Target, a bacterial Cro/C1-type helix-turn-helix DNA-binding domain: MMSEKIRLVLAKKDKSKAWLADQLGWSTSNLYNKFKRDNFSEKELVEIAKVLDCKFEANFVLNDSGEKF

Starting antibody Fv: VH: QVQLVQSGAEVKKPGASVKVSCKASGYTLTRYPISWVRQAPGQGLEWMGWISALLRRANYAQKLQGRVTMTTDTSTSTAYMELRSLRSDDTAVYYCARLDLSGGIGYALWGRGTLVTVSS VL: DIQMTQSPSSVSASVGDRVTITCRASQGIRNVLAWYQQKPGKAPKLLIYAASSLQSGVPSRFSGSGSGTDFTLTISSLQPEDFATYYCQQLFDLPTTFGGGTKVEIK

This is the structural model for those sequences.
Amino acid sequence: MMSEKIRLVLAKKDKSKAWLADQLGWSTSNLYNKFKRDNFSEKELVEIAKVLDCKFEANFVLNDSGEKF
Amino acid sequence: QVQLVQSGAEVKKPGASVKVSCKASGYTLTRYPISWVRQAPGQGLEWMGWISALLRRANYAQKLQGRVTMTTDTSTSTAYMELRSLRSDDTAVYYCARLDLSGGIGYALWGRGTLVTVSS
Amino acid sequence: DIQMTQSPSSVSASVGDRVTITCRASQGIRNVLAWYQQKPGKAPKLLIYAASSLQSGVPSRFSGSGSGTDFTLTISSLQPEDFATYYCQQLFDLPTTFGGGTKVEIK
Repeated sequence: MMSEKIRLVLAKKDKSKAWLADQLGWSTSNLYNKFKRDNFSEKELVEIAKVLDCKFEANFVLNDSGEKF
Repeated sequence: QVQLVQSGAEVKKPGASVKVSCKASGYTLTRYPISWVRQAPGQGLEWMGWISALLRRANYAQKLQGRVTMTTDTSTSTAYMELRSLRSDDTAVYYCARLDLSGGIGYALWGRGTLVTVSS
Repeated sequence: DIQMTQSPSSVSASVGDRVTITCRASQGIRNVLAWYQQKPGKAPKLLIYAASSLQSGVPSRFSGSGSGTDFTLTISSLQPEDFATYYCQQLFDLPTTFGGGTKVEIK
């Protein structure tokens, strides 16, 4: 899910996964494994968004009240 | 013109520290991380670590952990590498380098190097 | 750590010779490998990235091949300015590591 969105942004900006790994200070192997398993943490997604010059937003919205956290 | 401009040569005693600077010129320091690579006389290349001004985070080679600190100053567009508790086998040329702007996988931009000589 | 074993350590060659330098990774690195040329007193110069892609401004006599663990840099017709030391680098895993170098010198 997030892996696909990150791939789309990389394609839009004409950047490789290896480039992204370097920008993050990650091994290329680690980044490939994250894409394979789609297991990015929130902290990782925040850093990826900074590198890609994007906003990352996530909320819990209560079904009974609509309150956002 | 995009370039990395390094500070001049240094001579140090064992036990001292050295801080080498690397000024990013022609581009914004926060757009690309800086890697540091050293080369002892007549020897090969050794990666020391990496720093991102954007992420405010550095990664160091394990063998140097505890002796090296990498920092950036975005107001002067300069990266720094400090190596402490110097030994004679730290005598080397110290380079800063980064990836190509096109997103290629390799260090396309290098500073000219800073010779650090550690002698008793 | 991924070790990069480069061979030969030196080669004596004449202008016009075909020179082949090999680099072997201790484990698979896909194509995440770069080749550099270094002359005395100078910083390394990137020649090849992604194992086989020629860096802008590098003469076409330089070529790279390989994937996985075995990689080759070829100089098809050696020129006087090509006498230098050549290094491979894997950028697949941290720490990124370099081969020990191959010195190409005049026969």

The site spans helices and loops from target Asp14 to Tyr32, plus a helical patch at Glu47, Lys50 and Val51. Antibody residues carry H: (heavy) or L: (light) and are numbered sequentially along each chain; unprefixed residues are the target's. Every structure and binding outcome here is predicted, and none was measured. Each variant is built on the best design so far, the incumbent.

## Two neighbours in CDR-L3

L:Phe92 packs against Thr28 and Ser29 and bonds to their backbone, while L:Asp93 hydrogen-bonds to Ser29. Would L:Phe92→Trp/L:Asp93→Glu bind better or worse than the starting design?

Better, by prediction, and it becomes the incumbent. L:Trp92 keeps the old contacts and also reaches Tyr32, while L:Glu93 only grazes Ser27 and Ser29. The larger ring may help, though the swaps arrive together.

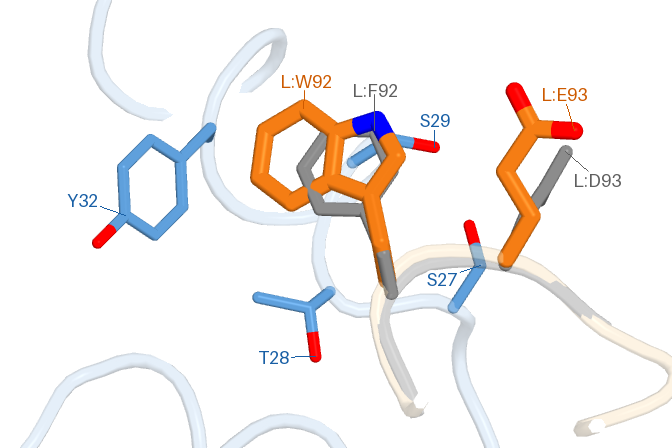
L:Phe92→Trp/L:Asp93→Glu beside Ser27, Thr28, Ser29 and Tyr32, with old side chains gray, new ones orange and target residues blue. Here and below, any dashes link polar atoms that lie close in one sampled model; a bond that most other predictions lack is treated as absent in the text.

## A valine in CDR-L1

L:Val32 rests against Thr28. Is L:Val32→Phe an improvement over the incumbent?

Yes, a predicted improvement, and it is carried forward. The ring touches both Thr28 and Tyr32, probably covering surface that valine is too short to reach.

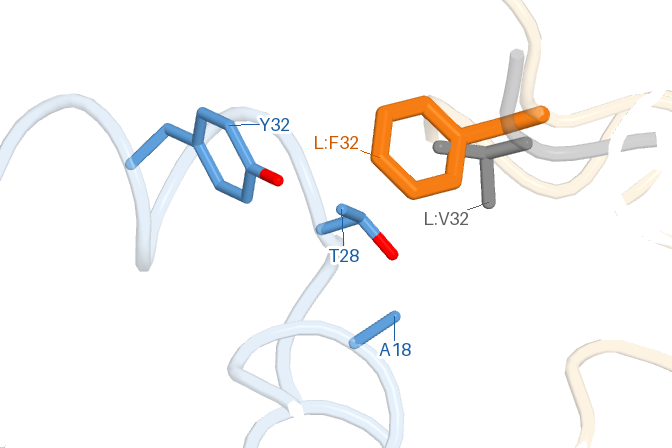
L:Val32→Phe with Ala18, Thr28 and Tyr32.

## CDR-H3 and CDR-L1

H:Leu99 packs against Asp22, and L:Asn31 has no lasting target contact. Is the binder improved by H:Leu99→Ser/L:Asn31→Asp?

It appears so in the model, and both swaps join the incumbent. H:Ser99 only brushes Asp22 and L:Asp31 still makes no steady contact, but H:Ser102 now packs against Lys15 and hydrogen-bonds to Ser16. CDR-H3 may settle differently, though neither swap can be credited alone.

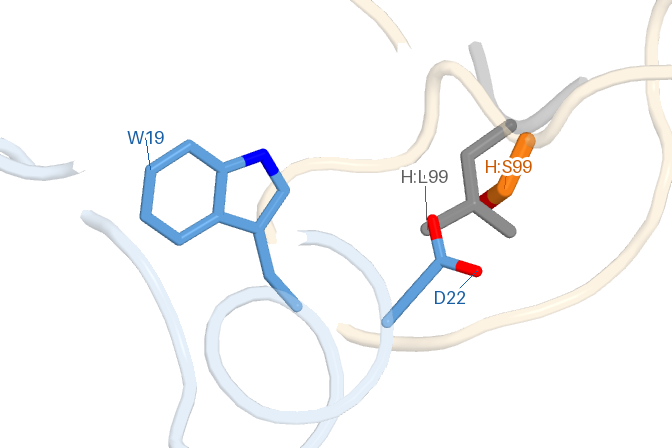
H:Leu99→Ser with Trp19 and Asp22.

## Position 54 in CDR-H2

H:Leu54 lies against Val51. Should we worry that H:Leu54→Ala might wreck binding?

Yes, binding is predicted to worsen sharply, so the incumbent stays. The model cannot place the antibody reliably. Alanine is probably too short to preserve the hydrophobic contact.

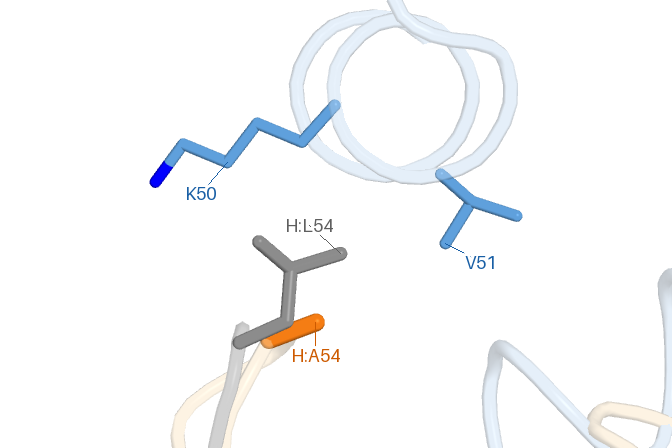
H:Leu54→Ala, overlaid on the earlier pose, with Lys50 and Val51.

## Position 93 again

L:Glu93 skims Ser27 and Ser29. Would L:Glu93→Asp bind better or worse than the incumbent?

Neither; the prediction is about the same, and glutamate stays. Aspartate restores the Ser29 hydrogen bond without evident benefit, which suggests that L:Trp92 supplied the first variant's gain.

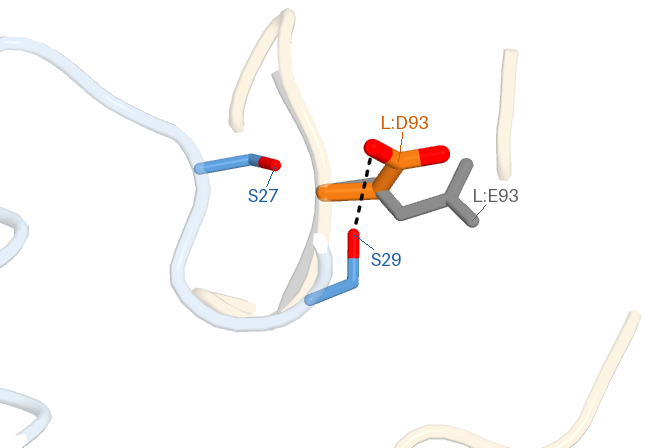
L:Glu93→Asp with Ser27 and Ser29.

## Two basic side chains

H:Arg31 bonds through its backbone to Gln23, while H:Ser102 holds Lys15 and Ser16. Is H:Arg31→Lys/H:Ser102→Arg an improvement?

No, it is predicted to be on par and is not kept. H:Lys31 retains the backbone bond. H:Arg102 merely grazes Ser16 and Trp19, and H:Gly104 and H:Ile105 lose contacts with Ser16 and Asp22, respectively. A new bond from H:Ser99 to Asp22 may compensate.

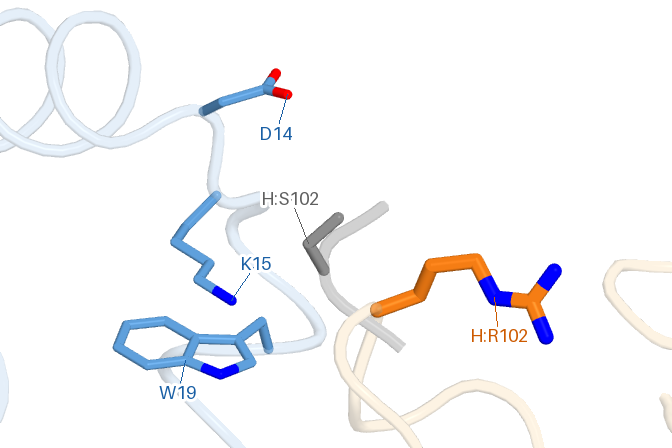
H:Ser102→Arg with Asp14, Lys15 and Trp19.

## An amide and a glycine

H:Asn59 hydrogen-bonds to the backbone of Gly25, and H:Gly104 uses its own backbone to bond to Ser16. Is the binder improved by H:Asn59→Asp/H:Gly104→Ala?

It appears not; predicted binding falls steeply, and the pair is dropped. No dependable pose emerges. Aspartate lacks asparagine's hydrogen-bond donor, and alanine may crowd or strain the loop; either could be responsible.

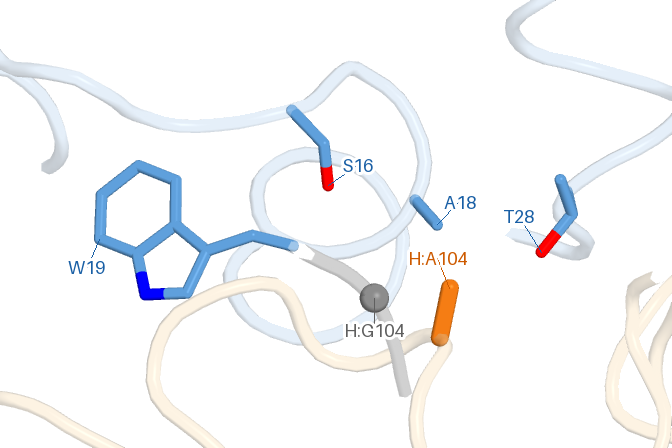
H:Gly104→Ala, overlaid on the earlier pose, with Ser16, Ala18, Trp19 and Thr28.

## A leucine in each chain

H:Leu55 nestles against Leu24, Glu47, Lys50 and Val51, while the L:Leu91 backbone bonds to Thr28. Is there reason to fear H:Leu55→Thr/L:Leu91→Phe?

Yes, it is predicted to bind far worse and is discarded. L:Phe91 keeps its bond, but H:Thr55 touches only Glu47. H:Ser102 also loses its hold, while H:Leu54 gains a backbone bond to Lys50. Lost hydrophobic packing is a plausible cause.

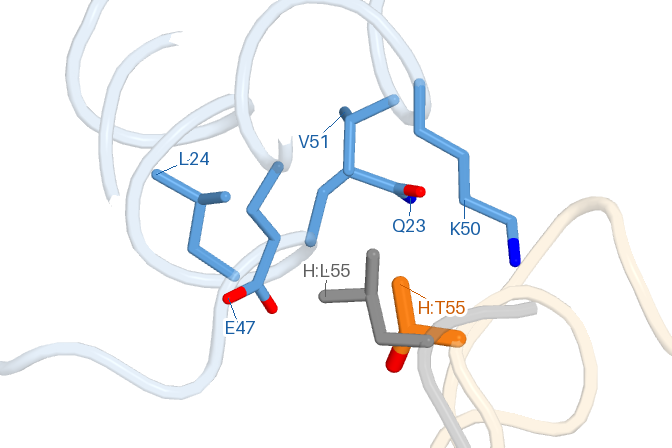
H:Leu55→Thr with Gln23, Leu24, Glu47, Lys50 and Val51.

## Position 105 in CDR-H3

H:Ile105 packs against Ala18 and Asp22. Would H:Ile105→Thr bind better or worse?

Neither, according to the model, so the incumbent stands. Threonine hardly reaches Ala18, suggesting that this packing contributes little.

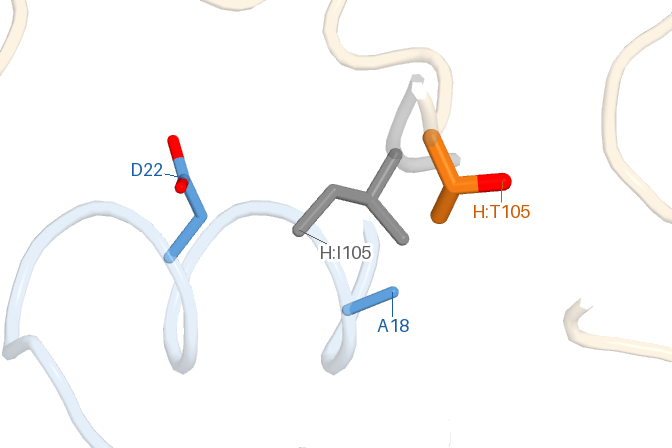
H:Ile105→Thr with Ala18 and Asp22.

## CDR-H2 and CDR-L3

H:Ser52 just brushes Gln23, and L:Leu94 packs against Trp26 and Ser27. Is H:Ser52→Arg/L:Leu94→Phe an improvement?

No, it is a large predicted step backward and is set aside. The pose becomes uncertain. Both replacements are bulkier, so crowding at either position is possible.

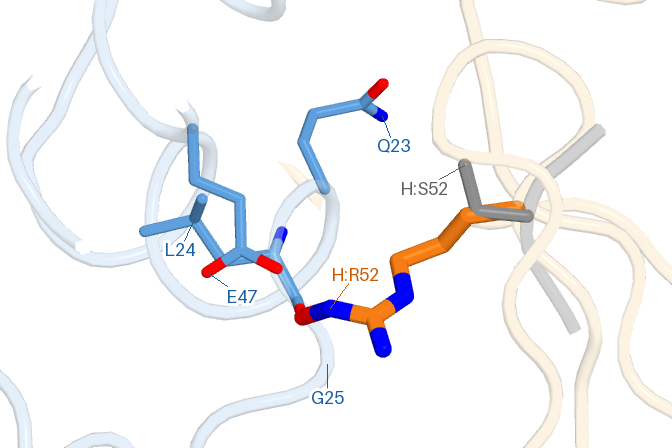
H:Ser52→Arg with Gln23, Leu24, Gly25 and Glu47.

## Position 91 alone

L:Leu91 meets Thr28 through a backbone hydrogen bond. Is the binder improved by L:Leu91→Gly?

It appears not; predicted binding barely changes, and leucine stays. The bond needs no side chain and survives. H:Gly104 and H:Ile105 lose their contacts while H:Leu54 gains one with Lys50, with no evident net cost.

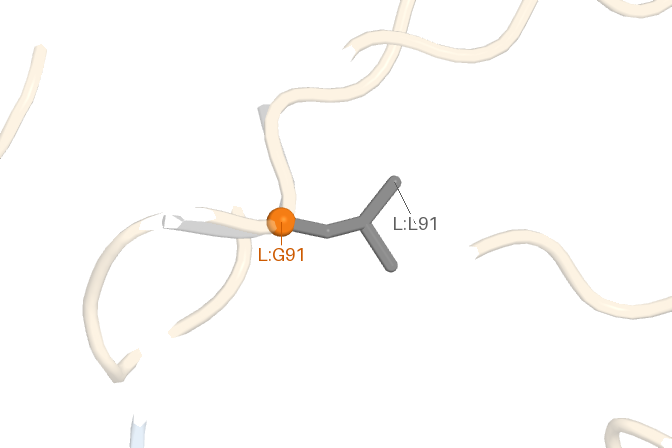
L:Leu91→Gly, with no target residue close enough to be drawn.

## Position 55 alone

H:Leu55 touches Leu24, Glu47, Lys50 and Val51. Should H:Leu55→Thr by itself worry us?

Yes, predicted binding is far worse, and leucine stays. No reliable pose is found. This swap is therefore enough to account for the earlier loss alongside L:Phe91, probably because threonine is too short and polar for the patch.

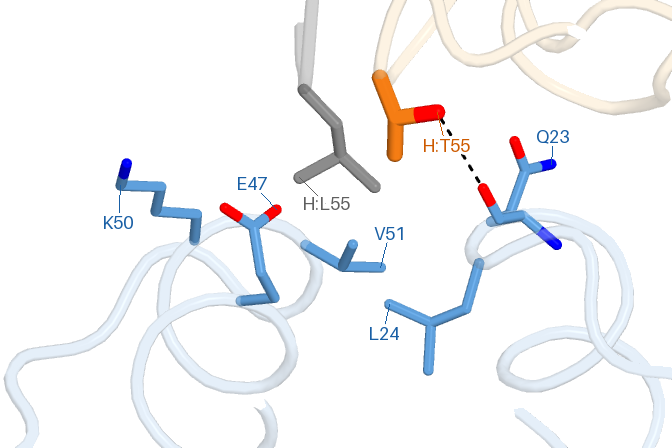
H:Leu55→Thr with Gln23, Leu24, Glu47, Lys50 and Val51.

## Two swaps in CDR-H3

H:Ser102 engages Lys15 and Ser16, and H:Ile105 covers Ala18 and Asp22. Would H:Ser102→Arg/H:Ile105→Thr bind better or worse?

About the same, by prediction, so the incumbent remains. Both positions give up nearly all contact, and H:Gly104 releases Ser16. However, H:Ser99 bonds to Asp22 and the H:Leu101 backbone to Lys15, so the loop seems able to trade contacts.

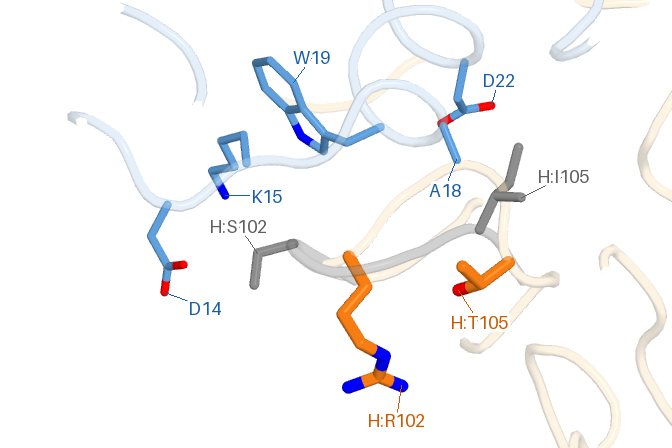
H:Ser102→Arg/H:Ile105→Thr with Asp14, Lys15, Ala18, Trp19 and Asp22.

## Two heavy-chain arginines

H:Arg31 has its backbone bond to Gln23. H:Arg57 forms a salt bridge with Glu47 and bonds to the Leu24 backbone. Is H:Arg31→Asn/H:Arg57→Lys an improvement?

No, the model ranks it far lower, and it is dropped. H:Lys57 keeps the salt bridge but loses Leu24, H:Asn31 only grazes Gln23, and H:Ser102 lets go. Arginine's branched tip may be needed to serve two partners, though position 31 could share the blame.

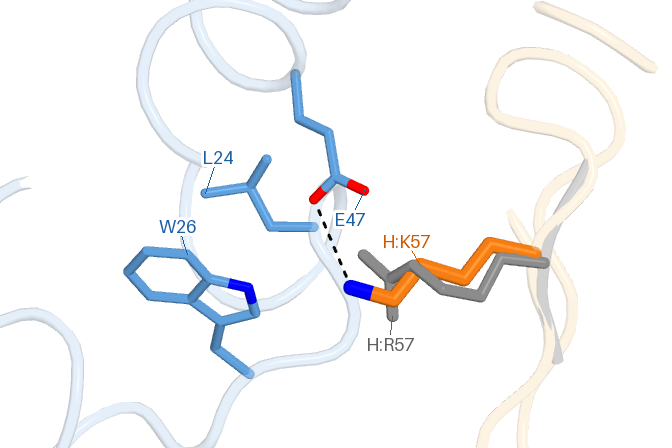
H:Arg57→Lys with Leu24, Trp26 and Glu47.

## CDR-H1 and CDR-H3

H:Tyr32 lightly touches Gln23, as H:Gly103 does Ser16. Is the binder improved by H:Tyr32→Ser/H:Gly103→Thr?

It appears not; the prediction is level, and neither swap is kept. H:Ser32 still skims Gln23. H:Thr103 gains backbone bonds to Ser16 and Trp19, and H:Ser99 and H:Leu101 add bonds too. Losses at H:Ser102, H:Gly104 and H:Ile105 may cancel these gains.

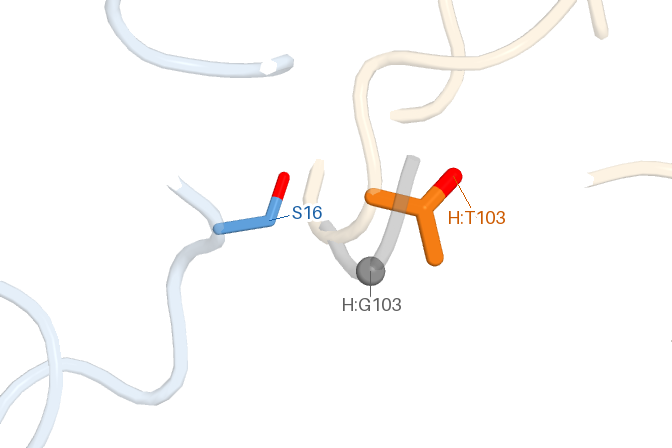
H:Gly103→Thr with Ser16.

## Two aliphatic side chains

H:Leu55 sits against Leu24, Glu47, Lys50 and Val51, and H:Ile105 against Ala18 and Asp22. Should we worry about H:Leu55→Asn/H:Ile105→Leu?

Yes, predicted binding deteriorates badly, so the incumbent holds. The model finds no convincing placement. Since position 105 tolerates threonine and position 55 does not, the polar asparagine is the likelier cause.

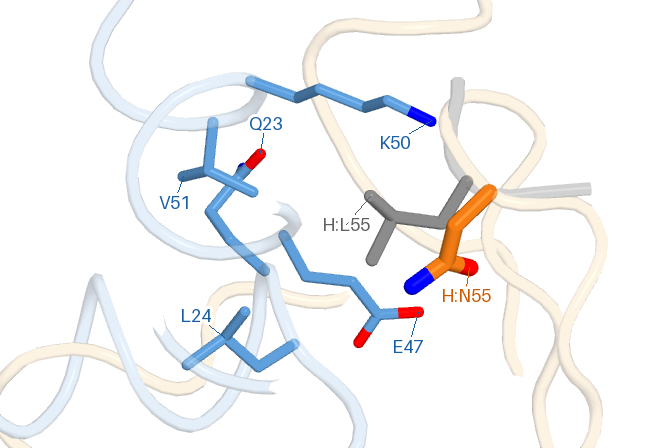
H:Leu55→Asn, overlaid on the earlier pose, with Gln23, Leu24, Glu47, Lys50 and Val51.

## An arginine in each chain

H:Pro33 packs against Gln23, and L:Leu94 against Trp26 and Ser27. Would H:Pro33→Arg/L:Leu94→Arg bind better or worse?

Far worse, by prediction, and it is not kept. No trustworthy pose remains. Long, charged side chains may fit these nonpolar contacts poorly, but the two effects cannot be separated.

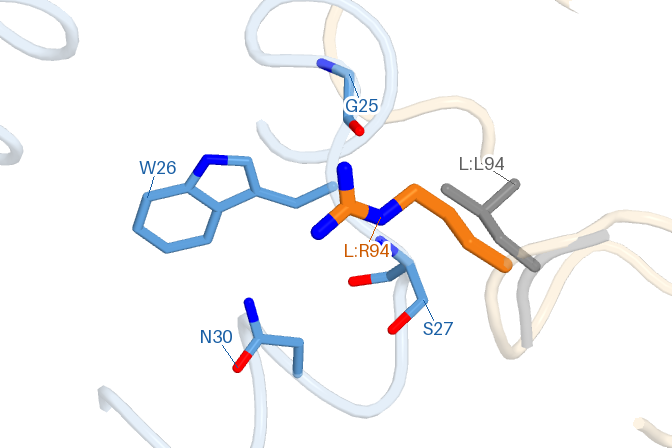
L:Leu94→Arg, overlaid on the earlier pose, with Gly25, Trp26, Ser27 and Asn30.

## What the predictions favor

The best design carries H:Leu99→Ser/L:Asn31→Asp/L:Val32→Phe/L:Phe92→Trp/L:Asp93→Glu. Its interface is confidently modelled, and it is predicted to bind far better than the start.

Final antibody: VH: QVQLVQSGAEVKKPGASVKVSCKASGYTLTRYPISWVRQAPGQGLEWMGWISALLRRANYAQKLQGRVTMTTDTSTSTAYMELRSLRSDDTAVYYCARSDLSGGIGYALWGRGTLVTVSS VL: DIQMTQSPSSVSASVGDRVTITCRASQGIRDFLAWYQQKPGKAPKLLIYAASSLQSGVPSRFSGSGSGTDFTLTISSLQPEDFATYYCQQLWELPTTFGGGTKVEIK

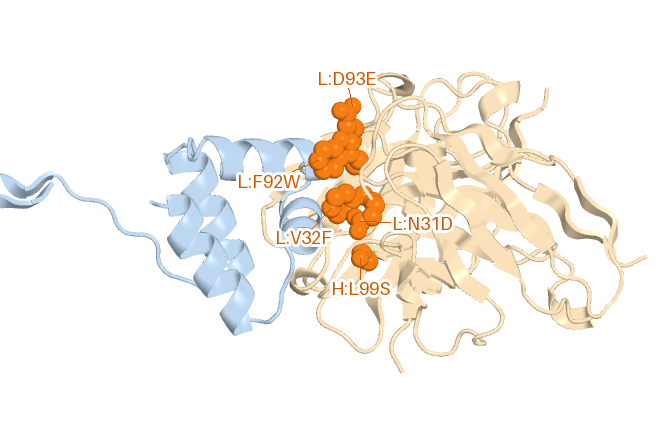
The final complex, with the target pale blue, the binder pale orange and side chains that differ from the start as orange spheres.

The predictions favor leucine-sized hydrophobic side chains at H:54 and H:55, against the patch around Val51, and aromatic rings at L:32 and L:92, against Thr28 and Tyr32. The best design also keeps H:Trp50, never varied, across Asp22, Leu24 and Gly25, and H:Arg57 linking Glu47 to Leu24. CDR-H3 seems able to rearrange its hydrogen bonds around Lys15, Ser16 and Asp22, and L:91, L:93, H:102 and H:105 each accept an alternative.

The clearest things to avoid are a shorter side chain at H:54 and a small polar one at H:55. On weaker evidence from paired swaps, the predictions also favor keeping H:Arg57, H:Asn59 and H:Gly104, and keeping larger or charged side chains out of H:33, H:52 and L:94.